Changes at a minibinder interface with a DUF4258 domain-containing protein

The target is a DUF4258 domain-containing protein from Hyphomicrobiales, and its binding site poses a mixed chemical problem. An exposed strand, Asp34 to Tyr37, offers backbone groups for pairing. Beside it lies a strongly basic patch of Lys38, Arg39, Lys43, Lys60 and Lys107. A helix adds greasy Leu42 and Leu45 next to acidic Asp46, and a loop contributes Ile51 and Met52. A binder has to satisfy charge, backbone and nonpolar surface all at once.

Target sequence: MSEPPEIKLVDLAEPWNPAQATERIRSIAKGVYDLAYKRHALKQLDDRSLIMGDLTFLLKNGFVYEPGVSATRPPFWKYQIQCTTPNSKNREVRAVVIPDWKRKGIKVVTVMWADEPVQGG

The starting design is a minibinder of 69 residues. Its short strand pairs with the target strand, its acidic loop faces the lysines, and its third helix lies over the target helix. This was the first reference.

Starting binder sequence: NEERMEKALEIFFEAFEKALGDEDPEVTVDQSPLDKLFEGFSPEEQRRFLRRFLRRFREARRRARRRRQ

The predicted pose of the binder on its target:
Amino acid sequence: MSEPPEIKLVDLAEPWNPAQATERIRSIAKGVYDLAYKRHALKQLDDRSLIMGDLTFLLKNGFVYEPGVSATRPPFWKYQIQCTTPNSKNREVRAVVIPDWKRKGIKVVTVMWADEPVQGG
Amino acid sequence: NEERMEKALEIFFEAFEKALGDEDPEVTVDQSPLDKLFEGFSPEEQRRFLRRFLRRFREARRRARRRRQ
Repeated sequence: MSEPPEIKLVDLAEPWNPAQATERIRSIAKGVYDLAYKRHALKQLDDRSLIMGDLTFLLKNGFVYEPGVSATRPPFWKYQIQCTTPNSKNREVRAVVIPDWKRKGIKVVTVMWADEPVQGG
Repeated sequence: NEERMEKALEIFFEAFEKALGDEDPEVTVDQSPLDKLFEGFSPEEQRRFLRRFLRRFREARRRARRRRQ
């Protein structure tokens, strides 16, 4: 006899581990979804000669390697997703994102090169 | 492609218009129609989109500040 899984309790609890974050962010971005843009994230794309297609490719195909960290506004968590993108000239792009599984949305907070020096990072 | 470019700019600008006064403007859009619209743009056209949007937003924000004075 098997008990039905409690998806809400087990499957959706954040912070997501890297494997969960990778699959869930990609799943949101491959479906019908909302994307929230900080204006400065759009400027960060432009500053790096990247385009909207690079950002959406990253969300659909990227990898998360680190556990999520708490966002400024509870109950949200931030993840770093990264990969090379069509116009990145073989350089990895990283986005800091806040996914919302329930609403099928993703907020893009920051876009940067994955190899850029960061404090503490 | 200029009409499609203007359509994309209009969608983004209308979404950001409510945030002109914000310190760190943010807007949420239904991305699926935008993905479809951008499929017809070359990489250079998509880069031009970003530059036109950022310029238009900066100019609109400057006007909004002048009206408050």

Structures and outcomes alike were computed: better and worse here reflect predicted interface quality, not measured affinity.

The first mutant carried p.Arg51Lys and p.Leu54Met, both on the binder's third helix. It underperformed the reference in silico, so neither change was kept. Arg51 had packed against target Asp46 and formed a salt bridge with it; Lys51 kept only the salt bridge. Leu54 had covered Leu42, Lys43 and Asp46, whereas Met54 touched only Lys43. The lost packing probably contributed, but the pair cannot say which change cost more.

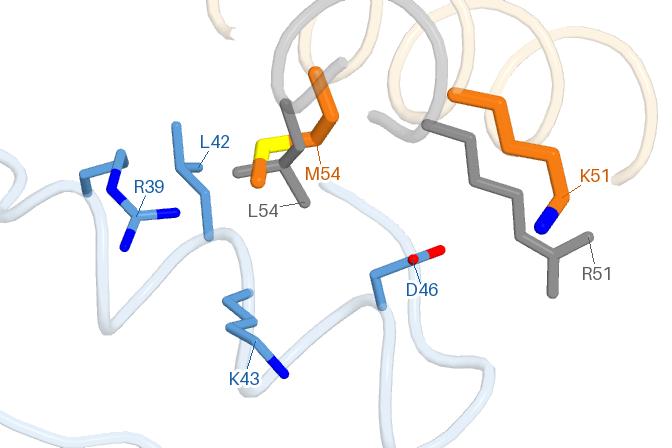
Close-up of p.Arg51Lys and p.Leu54Met, with the old side chains in gray, the new ones in orange and target residues Arg39, Leu42, Lys43 and Asp46 in blue. Each close-up shows one of several predicted models, with close polar atoms joined by dashes; the discussion ignores those that don't recur across predictions.

The next mutant tested p.Ser32Asn at the start of the second helix, beside the target loop of Gly31, Val32 and Tyr33. The modelled interaction got weaker, and Ser32 stayed. Serine had made only slight contact with that loop, while Asn32 gained a hydrogen bond to the backbone of Tyr33. The extra bond did not pay off; perhaps the larger polar side chain fits less comfortably there.

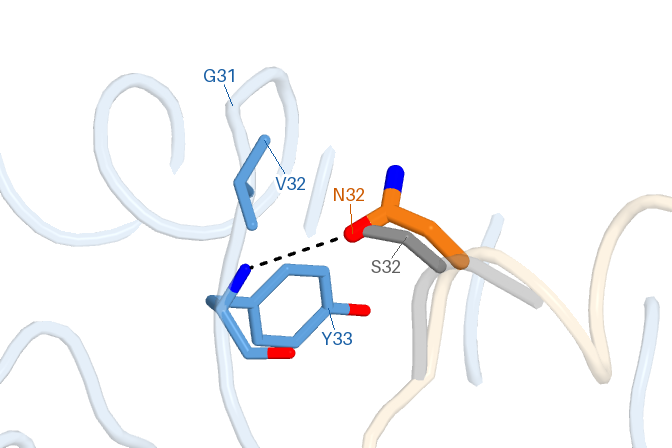
Close-up of p.Ser32Asn beside target residues Gly31, Val32 and Tyr33.

In p.Asp30Asn, the change fell on the binder's strand, where Asp30 sits close to target Asp34, an unfavorable meeting of like charges. The mutant came out about level with the reference and was not carried forward. Asn30 removed the negative charge but only grazed Val32, Tyr33 and Asp34. Relief from repulsion may have been offset by the lack of any firm new contact.

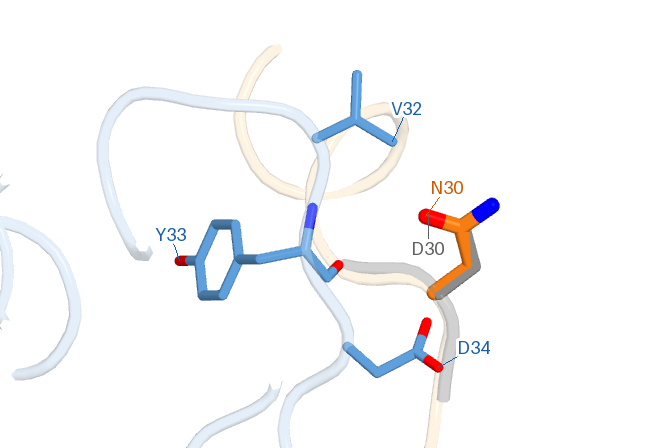
Close-up of p.Asp30Asn with target residues Val32, Tyr33 and Asp34.

Another mutant joined p.Phe12Leu on the first helix to p.Val27Gly on the strand. It fell far behind the reference in silico, and the prediction no longer placed the binder with confidence. In the reference, Phe12 packed on Tyr37 and Met52, and Val27 paired with Tyr37 backbone to backbone. Glycine is flexible and has no side chain, so it may have loosened the strand, but the two changes were not separated. Both were dropped.

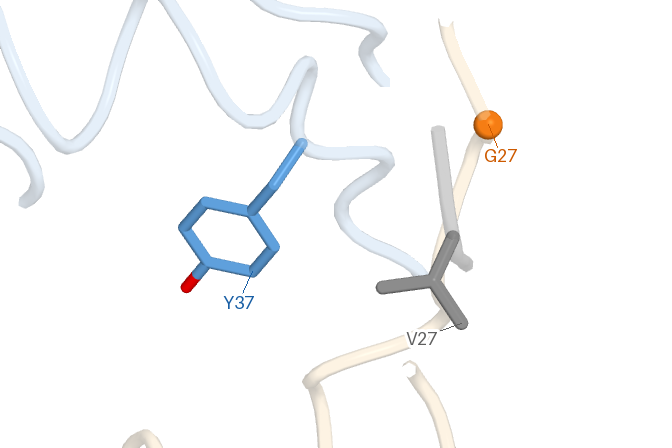
Close-up of p.Val27Gly, the variant laid onto the earlier design's pose, with target residue Tyr37.

The acidic loop was altered by p.Asp24Ser and p.Glu26Arg together. The modelled interaction became much weaker, again without a trustworthy placement, and the reference stood. Asp24 had formed a salt bridge with Lys38 and a hydrogen bond to His40, while Glu26 had bridged both Lys38 and Lys107. The likely reason is charge: the pair removed two negative groups facing lysines and added a positive one.

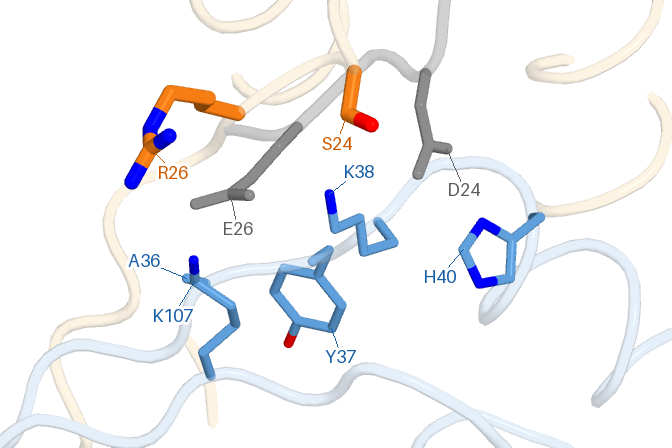
Close-up of p.Asp24Ser and p.Glu26Arg, the variant laid onto the earlier design's pose, with target residues Ala36, Tyr37, Lys38, His40 and Lys107.

A further mutant combined p.Phe12Trp with p.Glu26Lys. It underperformed by a wide margin, and neither change was adopted. Trp12 held on to Tyr37 and Met52 and added Leu42, so the aromatic contact had, if anything, grown. Lys26 still packed on Lys38 and Lys107, but its salt bridges were gone and its charge now sat near that of Lys107. Charge repulsion is a plausible cause, though Trp12 cannot be cleared of blame.

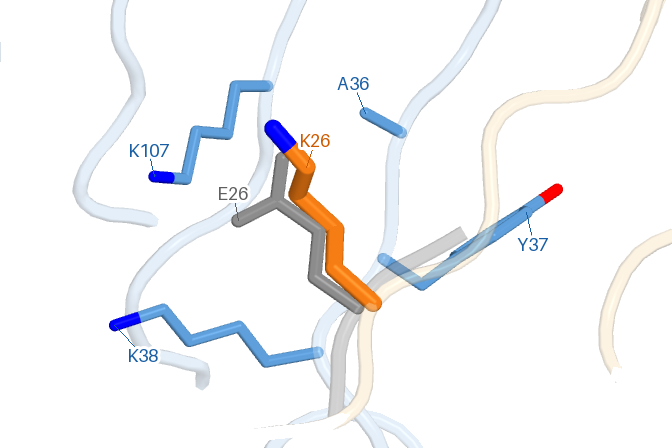
Close-up of p.Glu26Lys with target residues Ala36, Tyr37, Lys38 and Lys107.

With p.Gln31Met and p.Leu54Tyr, one change fell at the start of the second helix and the other on the third. The result was far worse than the reference, with no reliable placement, so both were discarded. Gln31 had packed on Tyr33, Leu35 and Thr56 and hydrogen-bonded to Tyr37; Leu54 had covered Leu42, Lys43 and Asp46. Methionine cannot replace glutamine's side-chain hydrogen bond, and tyrosine is much bulkier than leucine. Either could have done the damage.

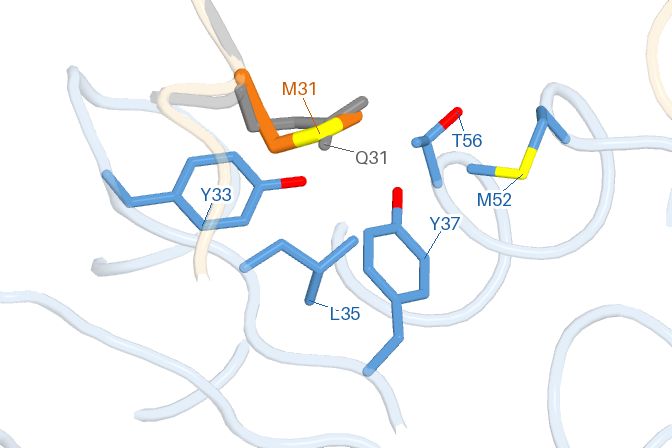
Close-up of p.Gln31Met with target residues Tyr33, Leu35, Tyr37, Met52 and Thr56.

The change p.Arg58Glu reversed a charge on the third helix, near target Arg39. The mutant performed about as well as the reference, which was retained. Arg58 had made no steady contact with the target, while Glu58 formed a salt bridge with Arg39. That looks favorable on paper, yet it brought no predicted gain; a bridge at an exposed edge may add little.

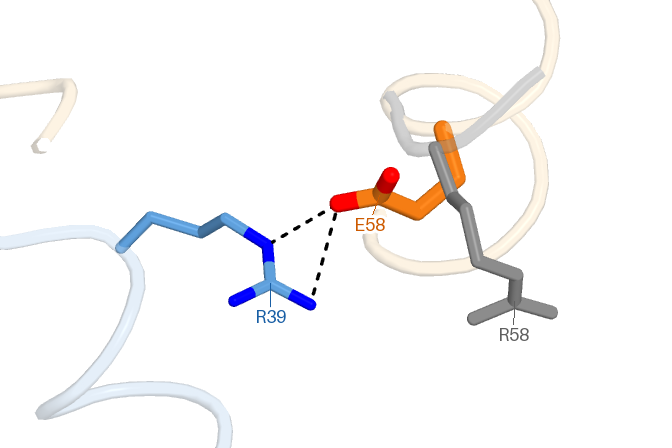
Close-up of p.Arg58Glu with target residue Arg39.

Two changes on the same helix, p.Phe57Met and p.Arg61Ile, were tried together. This mutant outperformed the reference in silico and replaced it, so Met57 and Ile61 were carried forward. Phe57 had packed on Arg39 alone, whereas Met57 reached Leu42 as well. Arg61 had made no steady contact, and Ile61 only brushed Arg39. The added nonpolar contact at Leu42 may have helped, although a backbone hydrogen bond between Pro25 and Arg39 and the Glu26 salt bridge with Lys38 were lost. The share owed to each change is unknown.

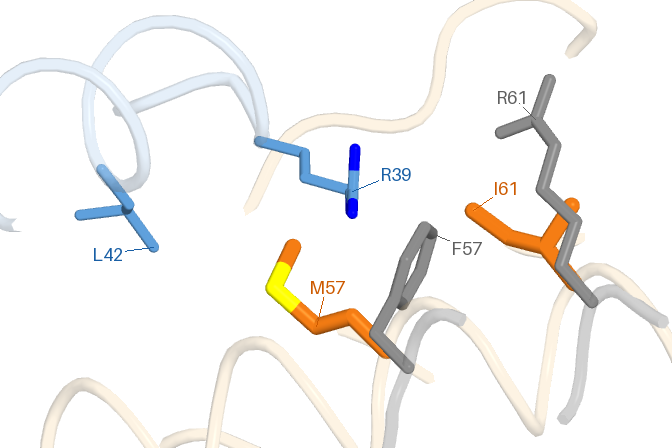
Close-up of p.Phe57Met and p.Arg61Ile with target residues Arg39 and Leu42.

On this new reference, p.Glu26Asp was paired with p.Leu54Pro. The modelled interaction collapsed to far below the reference, with no dependable placement, and both changes were rejected. Glu26 had been bridging Lys107, and Leu54 had been packing on Arg39, Leu42, Lys43 and Asp46. Proline commonly disrupts helices, which makes it the likelier culprit. Aspartate keeps the negative charge on a shorter side chain, but its own effect remains untested.

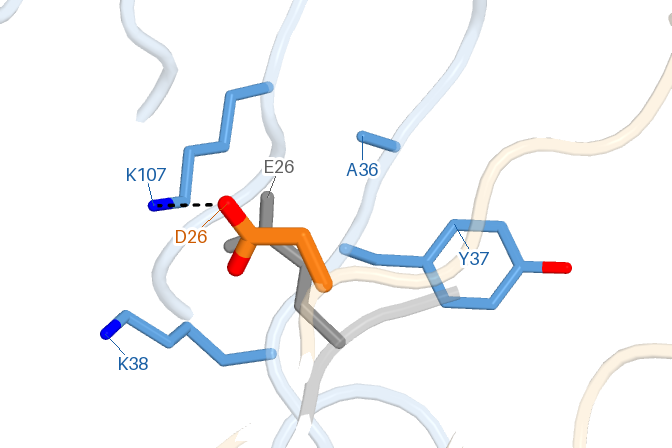
Close-up of p.Glu26Asp with target residues Ala36, Tyr37, Lys38 and Lys107.

The mutant with p.Leu50Phe and p.Leu54Val resized two neighboring nonpolar side chains on the third helix. It was far weaker in the model, and the reference kept both leucines. Leu50 had packed on the target's Leu42, Leu45 and Asp46; Phe50 sat instead against Asp46, Leu50 and Ile51 of the target. Val54 retained only Asp46 from the four residues Leu54 had covered. Gln46 also lost its hydrogen bond to the backbone of Gly53. A larger and a smaller side chain together probably spoiled the fit to the target helix.

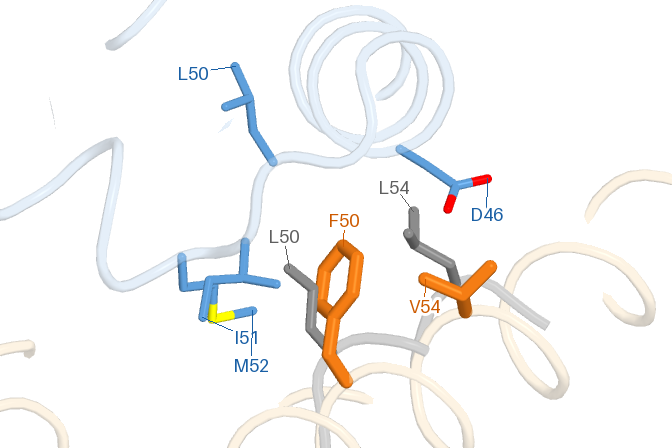
Close-up of p.Leu50Phe and p.Leu54Val, the old binder laid onto the new pose, with target residues Asp46, Leu50, Ile51 and Met52.

In the mutant p.Arg58His, the change replaced an arginine whose positive charge now lay close to that of target Arg39. It scored below the reference in the model, and Arg58 remained. His58 barely met Arg39. Easing the repulsion did not help, and the contacts do not clearly say why.

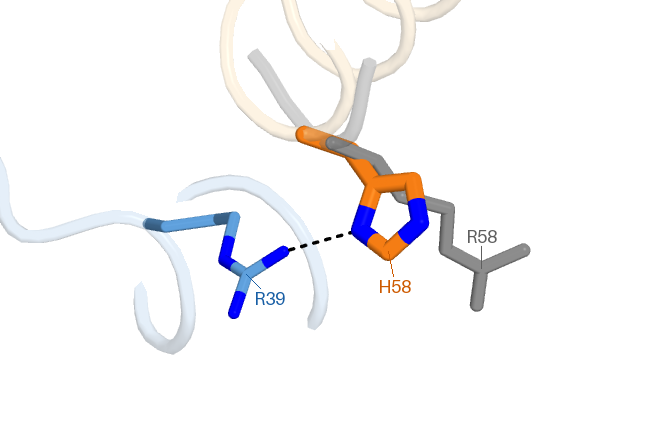
Close-up of p.Arg58His with target residue Arg39.

The single change p.Leu54Met was then made on the current reference. It underperformed in silico and was left out. Met54 still covered Leu42, Lys43 and Asp46 but lost Arg39, even as Glu26 regained its salt bridge with Lys38 and Ile61 came to pack on Arg39. With no partner change to blame, methionine itself appears less suitable than leucine here, perhaps because its more flexible chain fills the spot less well.

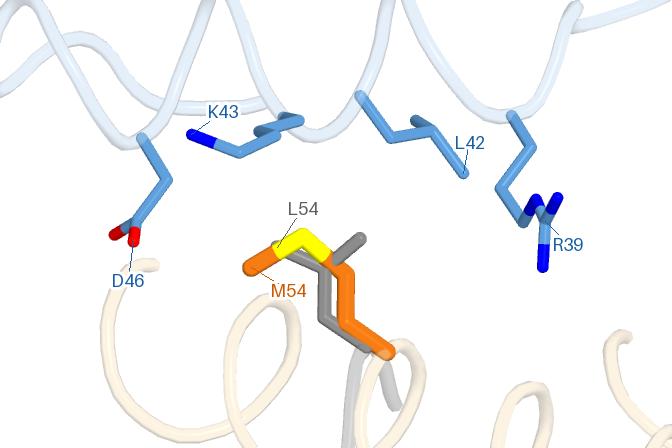
Close-up of p.Leu54Met with target residues Arg39, Leu42, Lys43 and Asp46.

For p.Arg51His, the change sat opposite target Asp46. The modelled interaction weakened, and Arg51 was kept. Arg51 had packed against Asp46, while His51 exchanged that packing for a hydrogen bond. Histidine is smaller and usually carries less positive charge than arginine, so it probably answers the aspartate less well.

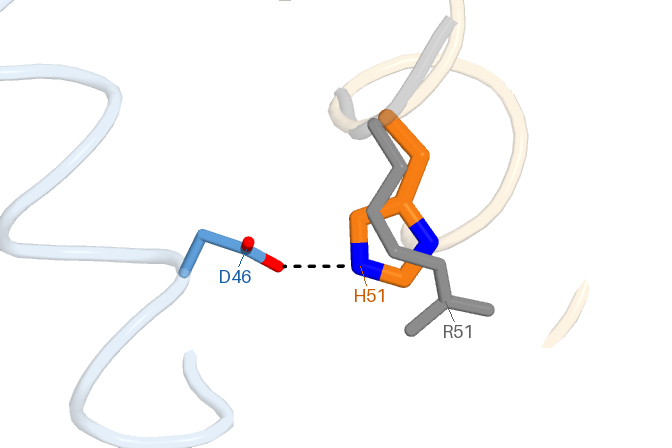
Close-up of p.Arg51His with target residue Asp46.

The mutant p.Phe12Met changed the first helix near target Tyr37. It outperformed the reference and took its place, so Met12 joined Met57 and Ile61. The contacts do not explain this easily: Phe12 had packed on Tyr37, whereas Met12 hardly met it. Glu26 gained packing on Tyr37, but Leu50 lost Leu45 and Met57 lost Leu42. One possibility is that the less bulky methionine let the neighboring loop settle against Tyr37.

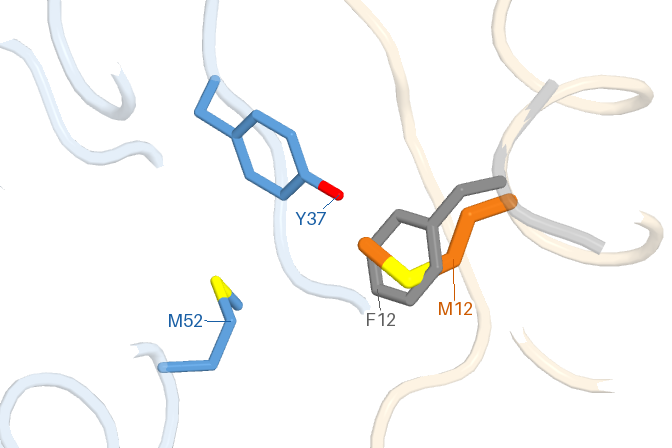
Close-up of p.Phe12Met with target residues Tyr37 and Met52.

Two earlier changes, p.Ser32Asn and p.Arg58Glu, were combined on the updated reference. The mutant was weaker in the model, and neither was adopted. Asn32 kept the hydrogen bonds to the backbone of Gly31 and Tyr33 that Ser32 already made, and Glu58 formed a salt bridge with Arg39. Meanwhile Glu26 lost its packing on Ala36 and Tyr37, and Asp35 lost a hydrogen bond to Tyr33. Those losses may have outweighed the new bridge.

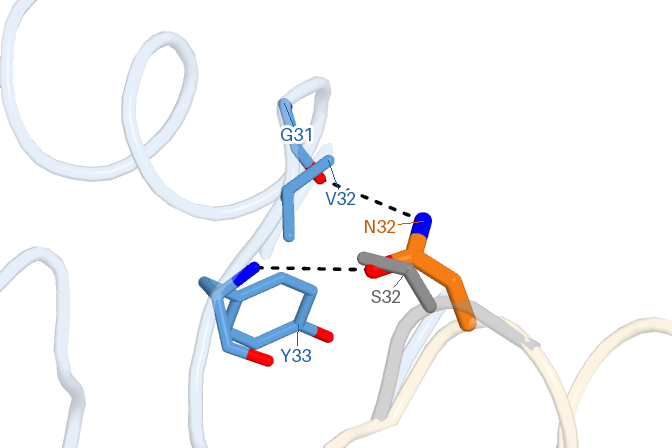
Close-up of p.Ser32Asn with target residues Gly31, Val32 and Tyr33.

The pair p.Asp30Asn and p.Arg58Glu altered charge at two separate places. It too fell short of the reference and was set aside. Asn30 again made only slight contact with Val32, Tyr33 and Asp34, and this time Glu58 barely reached Arg39. Glu26 lost packing on Ala36, Tyr37 and Lys107. Removing like-charge encounters evidently did not make up for weaker contact elsewhere, though the pair leaves the cause open.

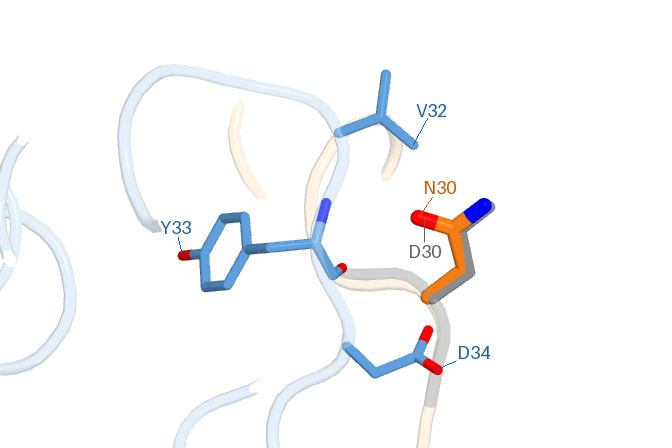
Close-up of p.Asp30Asn with target residues Val32, Tyr33 and Asp34.

With p.Met57Tyr, an aromatic residue returned to position 57, now bearing a hydroxyl. The mutant was far worse than the reference, and Met57 stayed. Tyr57 still packed on Arg39, but the backbone hydrogen bond from Leu54 to Arg39 disappeared, as did Glu26's packing on Ala36 and Tyr37. The bulkier, more polar side chain may have disturbed its surroundings.

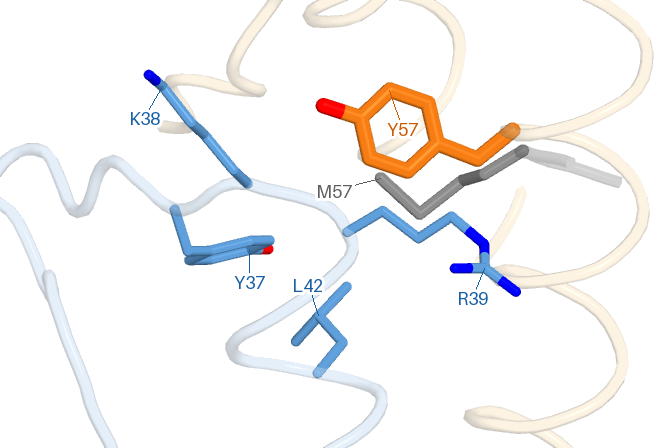
Close-up of p.Met57Tyr with target residues Tyr37, Lys38, Arg39 and Leu42.

The change p.Phe53Leu shortened a side chain on the third helix that packed on both Tyr37 and Leu42. The modelled interaction grew weaker, so Phe53 was retained. Leu53 kept Leu42 but lost Tyr37. New packing by Met12, Phe49 and Leu50 did not compensate, which suggests that an aromatic ring suits this spot beside Tyr37.

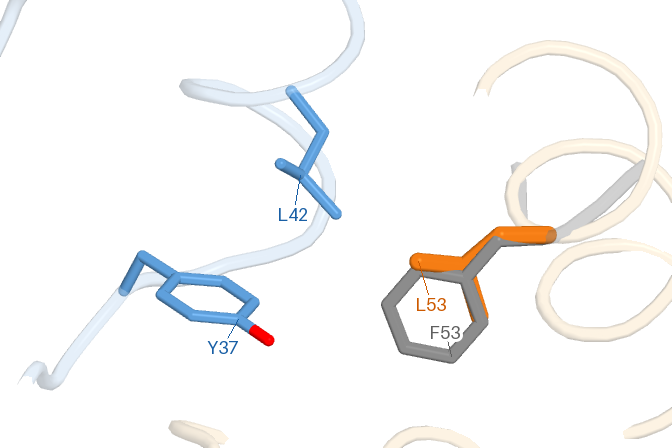
Close-up of p.Phe53Leu with target residues Tyr37 and Leu42.

The best design was therefore the reference carrying p.Phe12Met, p.Phe57Met and p.Arg61Ile, which was predicted to be far better than the starting binder.

Final binder sequence: NEERMEKALEIMFEAFEKALGDEDPEVTVDQSPLDKLFEGFSPEEQRRFLRRFLRRMREAIRRARRRRQ

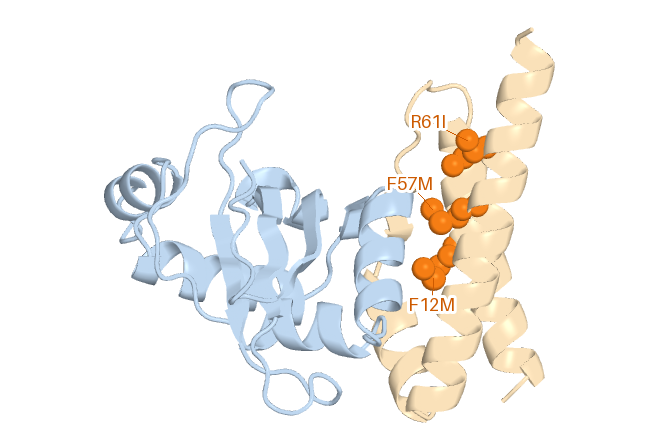
The whole final complex, with the target in pale blue, the binder in pale orange and the side chains that differ from the start as orange spheres.

Taken together, the predictions favor a binder that meets each part of this site with its own chemistry. Against Lys38 and Lys107, they favor acidic residues at binder positions 24 and 26; every mutant altering this loop fared far worse, though always with a second change. Against the target helix, leucine at 54 is the best supported choice: methionine alone was worse, and the mutants with tyrosine, proline or valine fell much further, each with a partner. Leu50 also appears worth keeping, on thinner evidence. Phe53 suits Tyr37 and Leu42, and Arg51 suits Asp46 better than histidine does.

Along the target strand and its adjoining loop, Val27 and Gln31 supply pairing and hydrogen bonds, but their changes were never tested alone. Ser32 is favored over asparagine. Methionine is favored at 12, and also at 57, where tyrosine was poor; the benefit of Met57 was not separated from that of Ile61. What to avoid is positive charge facing the lysines, proline or poorly fitting side chains over the target helix, and the assumption that every new contact helps. Neutralizing Asp30 or reversing Arg58 eased apparent repulsion, yet neither brought a predicted gain.